# Fitting an antibody to an N-acetyltransferase surface

How can an antibody cover a hydrophobic patch when acidic and basic side chains lie beside it? Burying nonpolar surface is favorable, but stripping water from a charge is costly unless a partner replaces it. An N-acetyltransferase domain-containing protein from Actinomycetes poses this problem to an antibody Fv.

Target sequence: MSGAANRADGGLRVARDADSETLRRWRNHPRVRAVSFTRHEIGPAEHAAWWTAVRADPDRRLLVHEHLGVPCGVVTFSGVTTPDRALAWGFYLDVEGLDARRQLMPAWLALERAAVAYAFDVLGARTLGGETLATNRPVLALHRRLGFAIVRRYERDVDGTPHQVVWTELSRGT

Starting design: VH: QITLKESGPTLVKPTQTLTLTCTFSGFLIEESVLPGSWIRQPPGKALEWLALIFFDDEKRNNPSLKSRLTVTKDTSKNQVVLTMTNMDPVDTATYYCARFYYGRKFDYWGQGTLVTVSS VL: DIQMTQSPSSLSTSVGDRVTITCRASQGISNYLAWYQQKPGKAPKLLIYEISSLQSGVASRFSGSGSGTDFTFTISSLQPEDVATYFCQQGYSQPTTFGQGTKLEIK

Backbone model:
């Protein structure tokens, strides 16, 4: 088994200031916006404020995922400092760049595997969970493949319109 | 090749503050998501984990020593620094730095530095 | 804190013998168990992680097994260079803790 080598080559690194504009561009891709809870295009000033806030928050982490040596995704964690270690996560991908390389599904699976391993094996998570629009069936299918279960269903307002949301969750020892 | 090296005083007096530095070679702590850690071993006794620090300065300290420990980093020098206040003879130990890794284990260790606390 | 108790504290045996060292945790630790070798005056060296996975570059005569609270480290055929102190480590909960060590000597 090559699990340790694959984790070393899992591609997670610290986000740098030089990444900031790239992350905004990826986030603003129409396919990413369509499945996001913040649907409007994010301007430079709004992004800069978020960048500063997330980098200063000890409860949050912002990481870049590289696939085959190329930056291609973003992973965020929150809840890192809570006593119960119930972490929440989110991610998005450079869907345009990955499609052009015909690598979207491989990079996406690699990102989720790397993020799950980091959460449990380095950050010390007891549980890892996150919100997903109920209509985002590709994400839900991949989460199920990795062992996540739907734990809660609820409504959330997205740009003034109620949307069905699911909370999926993974625990070690289940 | 990844290596870690501890540096600092080998003799301190009771009540003094100990400062130890761990210098990393072969990877950059500024870019790594993996934390650096400090572990000590009193002569003839078990290893005791002291602290770790992440790239964004989140730190986790052993609760038994929490108020005495400060761990910081200097990314410009690729270093992690341990500060331990109010040293006592029972703190005599070999002090190691190590990298915390996937699987919640320590994959690279420095060679250690013996710190003796005596009057 | 999770206490890790090793047995025996020391062991003297002959080259070629099978060596067995046990480690008991005060509660279940899942698969977050590692074994280290420490030679006199040297840094600890990771040998085994996740109970039974051999670290890259480690000789195949070293192995690990166990589950729950009871874990075993084995050297299938003792070599002269295996003289060292061996200890286990749990990574299940903070603070991570280590066994007191087993000093291995050759008769």

Numbering is sequential along each chain, not by an antibody scheme. All structures and outcomes here are computed rather than measured.

Initially, the heavy-chain loops cover target Y118, V122 and L123 on a helix and reach strand residues V14, R61 and L63, while the light chain approaches target D121. Each trial makes two swaps in the working design, the best variant so far.

## 1. Heavy-chain Y101A and light-chain N31K

For this variant, we'd expect stronger binding than the starting design's. Light-chain N31, in CDR-L1, has no consistent partner, whereas lysine forms a salt bridge with target D121, despite lying near target R172. Heavy-chain Y101 in CDR-H3 only grazes the target, so alanine gives up little. The new charge pair is a plausible cause, though neither swap is tested separately. Both enter the working design.

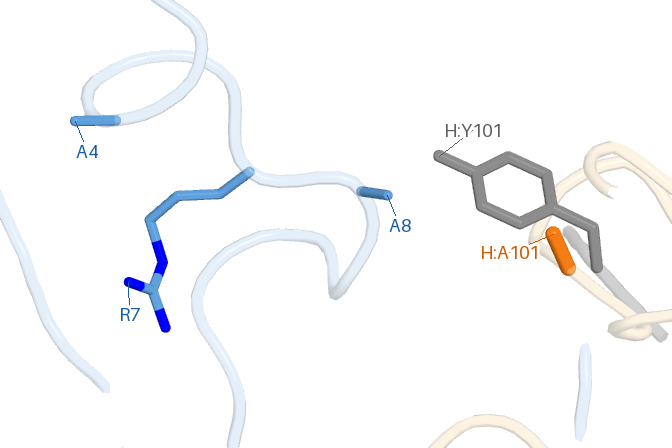
Heavy-chain Y101A near target A4, R7 and A8, with the old side chain gray, the new one orange and target residues blue. Throughout, dashed lines are the polar contacts of just the one model drawn; the text goes by what most predictions agree on, which may be fewer bonds.

## 2. Heavy-chain Y102I and R104W

Computed against the working design, this pair is strongly negative for binding. Before the swaps, heavy-chain Y102 lies between target A8–G10 and the helix bearing Y118, hydrogen-bonding to the target's D9 backbone. Heavy-chain R104 rests against target D121 and bonds to the backbone of target F120. The variant cannot be placed reliably, so its contacts are unknown. Neither swap is kept.

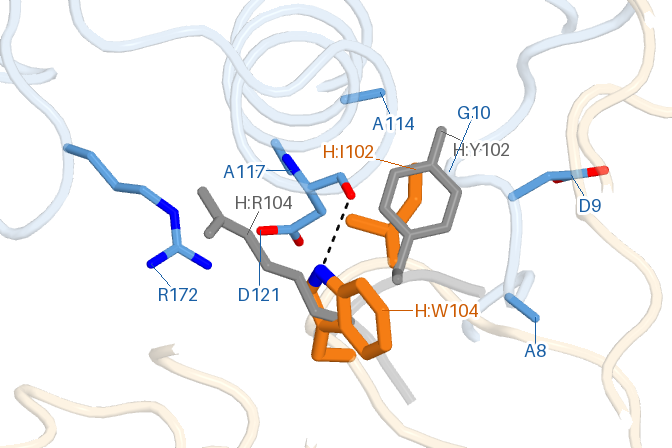
Heavy-chain Y102I and R104W with target A8, D9, G10, A117 and D121.

## 3. Heavy-chain E58V and F100L

In this variant, predicted recognition of the target improves over the working design. Heavy-chain E58 in CDR-H2 gives up salt bridges with target R61 and R85, and valine instead nestles against target P58, V80 and T81. Exposed salt bridges compete with water, so nonpolar contact may be worth more here. At heavy-chain position 100, leucine keeps only a trace of phenylalanine's contact with target V122. Both swaps carry forward, their separate effects unresolved.

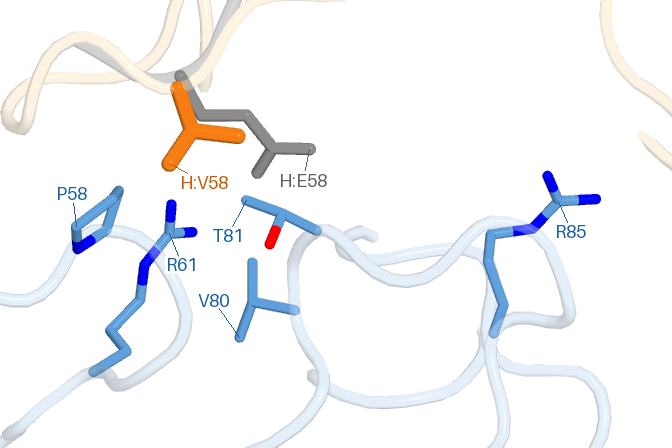
Heavy-chain E58V with target P58, R61, V80, T81 and R85.

## 4. Heavy-chain Y102R and light-chain Y92V

As modelled, this variant may well bind far less tightly than the working design. The heavy-chain arginine reaches the backbone of target A5 and R7 but loses tyrosine's contacts with target D9, G10, Y118 and V122. In CDR-L3, valine cannot reproduce light-chain Y92's hydrogen bonds to the backbone of target G173 and T174. Either loss could matter, and both swaps are dropped.

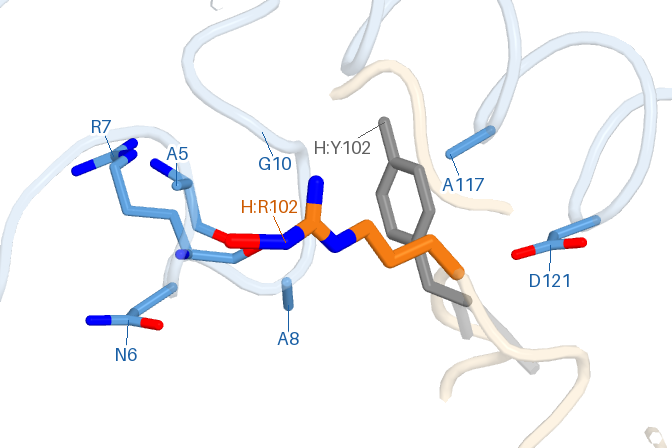
Heavy-chain Y102R with target A5, R7, A8, A117 and D121.

## 5. Heavy-chain F27Y and F54N

With these swaps, we'd expect weaker binding than the working design's. Heavy-chain F54 in CDR-H2 lies against target R61, V122 and L123, while the smaller, polar asparagine merely brushes the helix. Neither residue at heavy-chain position 27 engages the target consistently, so the lost ring at 54 is the likelier cause. The working design stands.

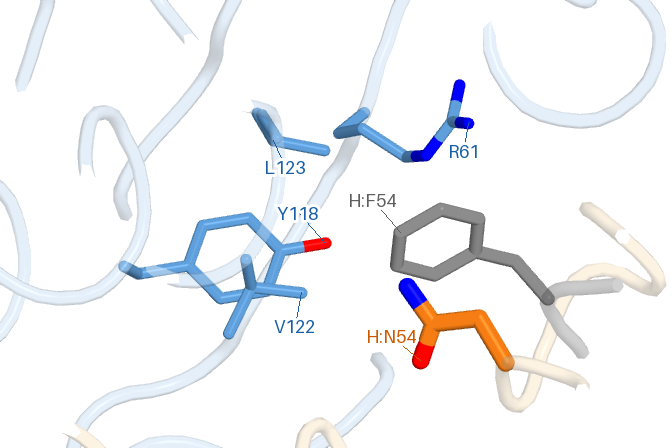
Heavy-chain F54N with target R61, Y118, V122 and L123.

## 6. Heavy-chain L34F and Y102I

The computed outcome against the working design is strongly negative for binding. In CDR-H1, phenylalanine keeps leucine's contact with target V122 and adds target A8 and D9. Isoleucine at heavy-chain 102 loses target G10, V122 and the hydrogen bond to the D9 backbone. This suggests that hydrophobicity alone cannot replace tyrosine, although the bulkier phenylalanine may also contribute. Neither swap is retained.

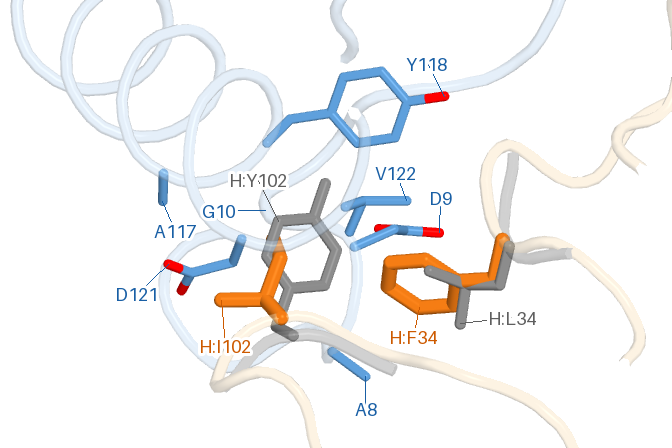
Heavy-chain Y102I and L34F with target A8, D9, G10, Y118 and V122.

## 7. Heavy-chain G36E and D107K

Here, predicted recognition is better than in the working design. Neither position, in CDR-H1 and CDR-H3 respectively, touches the target consistently before or after its swap, so the contacts do not explain the gain. Both swaps join the working design.

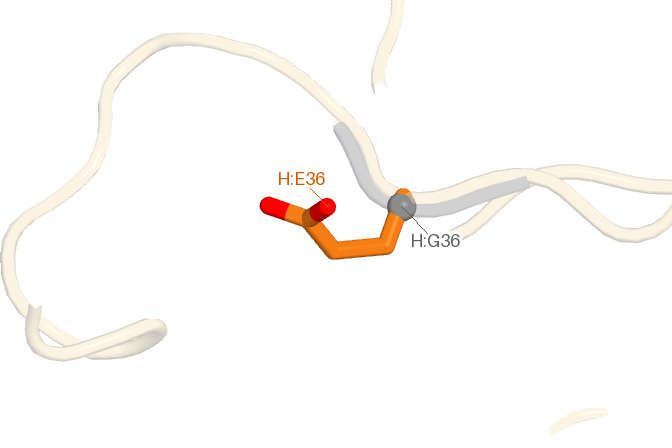
Heavy-chain G36E, with no target residue close enough to draw.

## 8. Heavy-chain F54W and V58A

By prediction, this variant may well bind much less tightly than the working design. Tryptophan only skims the helix, losing phenylalanine's fit against target R61, V122 and L123. Alanine no longer reaches target P58 and T81, and nearby heavy-chain R60 loses its hydrogen bonds to the backbone of target V80 and L123. One side chain may be too large and the other too small. Both swaps are discarded.

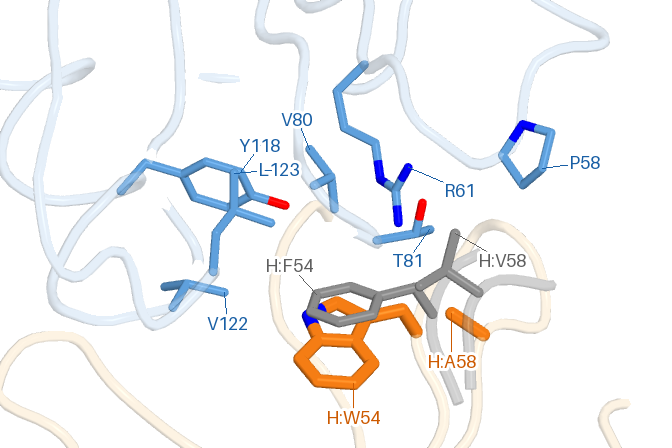
Heavy-chain F54W and V58A with target P58, R61, T81, V122 and L123.

## 9. Heavy-chain S32R and F55N

For this pair, we'd expect far weaker binding than the working design's. Arginine gains a salt bridge with target D9, where serine only grazes target V14. Asparagine, however, loses heavy-chain F55's close fit against target V14 and R61. The antibody shifts, and heavy-chain F54 leaves target R61 and V122. The added charge pair apparently cannot offset the disrupted packing, and the working design is unchanged.

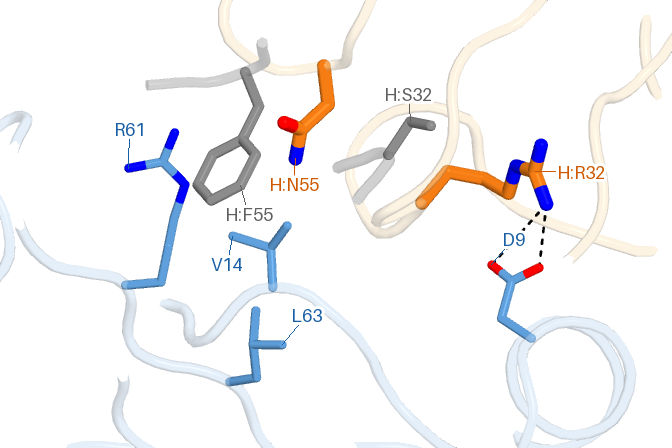
Heavy-chain F55N and S32R with target D9, V14, R61 and L63.

## 10. Heavy-chain A101K and light-chain Y92S

Computed against the working design, these swaps are negative for binding. The lysine, like the alanine it replaces, makes only glancing contact. Serine loses light-chain Y92's hydrogen bonds with target R172 and G173, and the salt bridge from light-chain K31 to target D121 also disappears. These light-chain losses offer a plausible explanation. Neither swap carries forward.

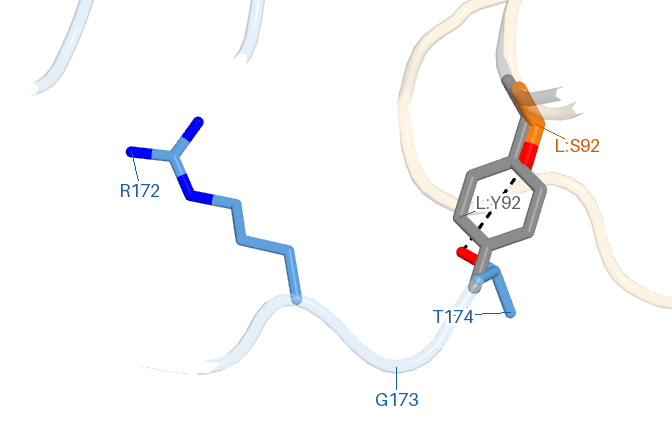
Light-chain Y92S with target R172, G173 and T174.

## 11. Heavy-chain V33Y and R104N

In this variant, modelled recognition is far poorer than in the working design. Heavy-chain V33 fits among target D9, R13, V14, L63 and Y118. Tyrosine, perhaps too bulky, retains only Y118 of these while adding target L12. Asparagine loses most of heavy-chain R104's contact with target D121, along with its hydrogen bond to the target's V122 backbone. Both swaps are set aside.

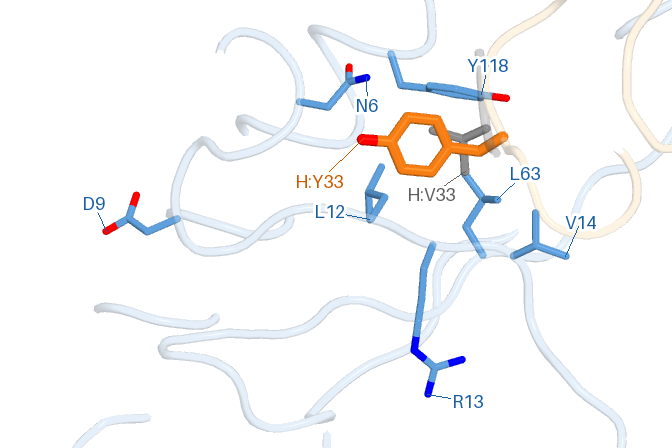
Heavy-chain V33Y with target D9, L12, R13, V14, L63 and Y118.

## 12. Heavy-chain Y102N and light-chain Y32H

As computed, this variant may well bind less tightly than the working design. Asparagine preserves the hydrogen bond to the target's D9 backbone but loses the ring's contacts with target A117, Y118, D121 and V122, suggesting that this bond alone is insufficient. Histidine loses light-chain Y32's hydrogen bond to target D121, and light-chain K31's salt bridge goes too. The working design stays.

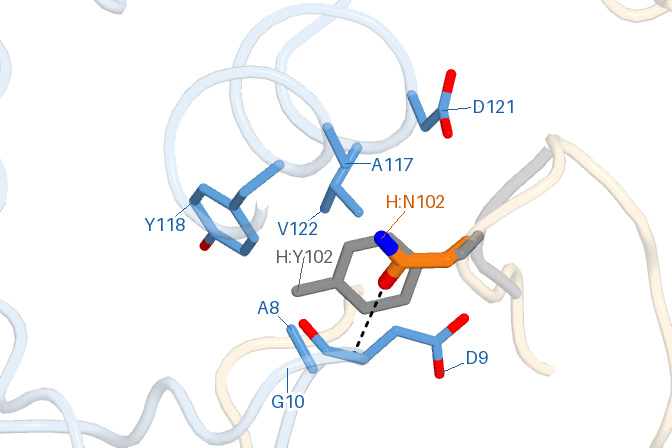
Heavy-chain Y102N with target D9, A117, Y118, D121 and V122.

## 13. Heavy-chain F54D and light-chain Y32H

For this variant, we'd expect much weaker binding than the working design's. Aspartate hardly engages target R61 despite their opposite charges, and it abandons target V122 and L123, whose nonpolar surface probably suits a carboxylate poorly. Histidine again fails to maintain tyrosine's hold on target D121. Neither swap is kept.

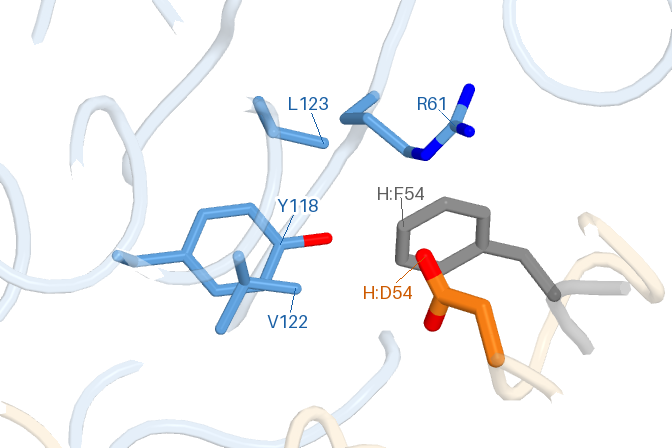
Heavy-chain F54D with target R61, Y118, V122 and L123.

## 14. Light-chain K31N and Y92R

Relative to the working design, the computed outcome is negative for binding. Restoring asparagine removes the salt bridge with target D121, consistent with the interpretation of trial 1. Arginine hydrogen-bonds to the backbone of target R172 and G173, but lacks tyrosine's packing against R172. Either change could be responsible, and both are dropped.

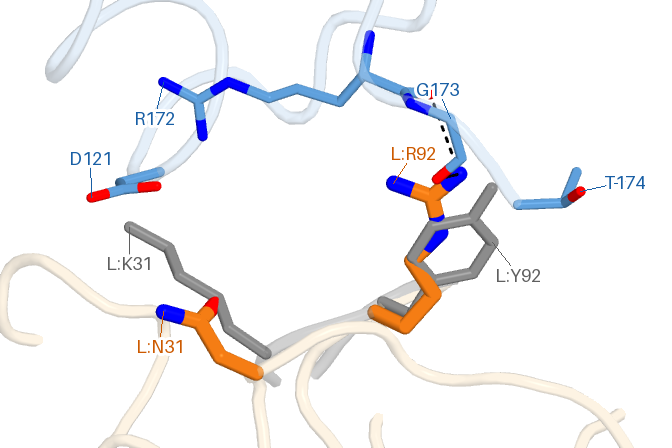
Light-chain Y92R and K31N with target D121, R172, G173 and T174.

## What this target wants

The best design overall comes from trial 7, combining heavy-chain G36E, E58V, F100L, Y101A and D107K with light-chain N31K. Its predicted binding is far better than the starting design's, and its interface is modelled with confidence.

Final design: VH: QITLKESGPTLVKPTQTLTLTCTFSGFLIEESVLPESWIRQPPGKALEWLALIFFDDVKRNNPSLKSRLTVTKDTSKNQVVLTMTNMDPVDTATYYCARLAYGRKFKYWGQGTLVTVSS VL: DIQMTQSPSSLSTSVGDRVTITCRASQGISKYLAWYQQKPGKAPKLLIYEISSLQSGVASRFSGSGSGTDFTFTISSLQPEDVATYFCQQGYSQPTTFGQGTKLEIK

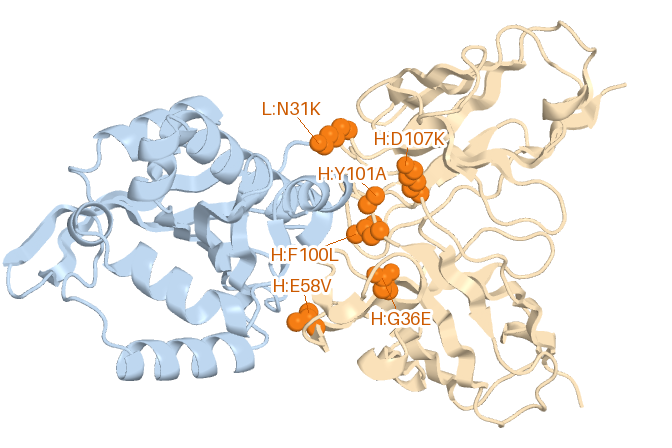
The final complex, with the target pale blue, the antibody pale orange and side chains that differ from the start as orange spheres.

Because the swaps come in pairs, preferences at individual positions remain inferences. The predictions favor a closely fitted nonpolar center on the heavy chain: compact V33 between the target's strands and helix, F54 against target V122 and L123, F55 against target V14, and V58 beside target P58 and T81. Heavy-chain Y102 supplies both a ring for the helix and a hydrogen bond to the target's D9 backbone.

Around that center, they favor partners for the target's polar groups. Target D121 meets positively charged light-chain K31, hydrogen-bonding light-chain Y32 and the long side chain of heavy-chain R104. Heavy-chain D56 pairs with target R61, heavy-chain R60 bonds to the target backbone, and aromatic light-chain Y92 holds target R172 and G173.

The predictions argue against replacing these tyrosines, putting polar residues at heavy-chain 54 or 55, enlarging heavy-chain 33 or 54, or gaining a salt bridge at the expense of nonpolar fit.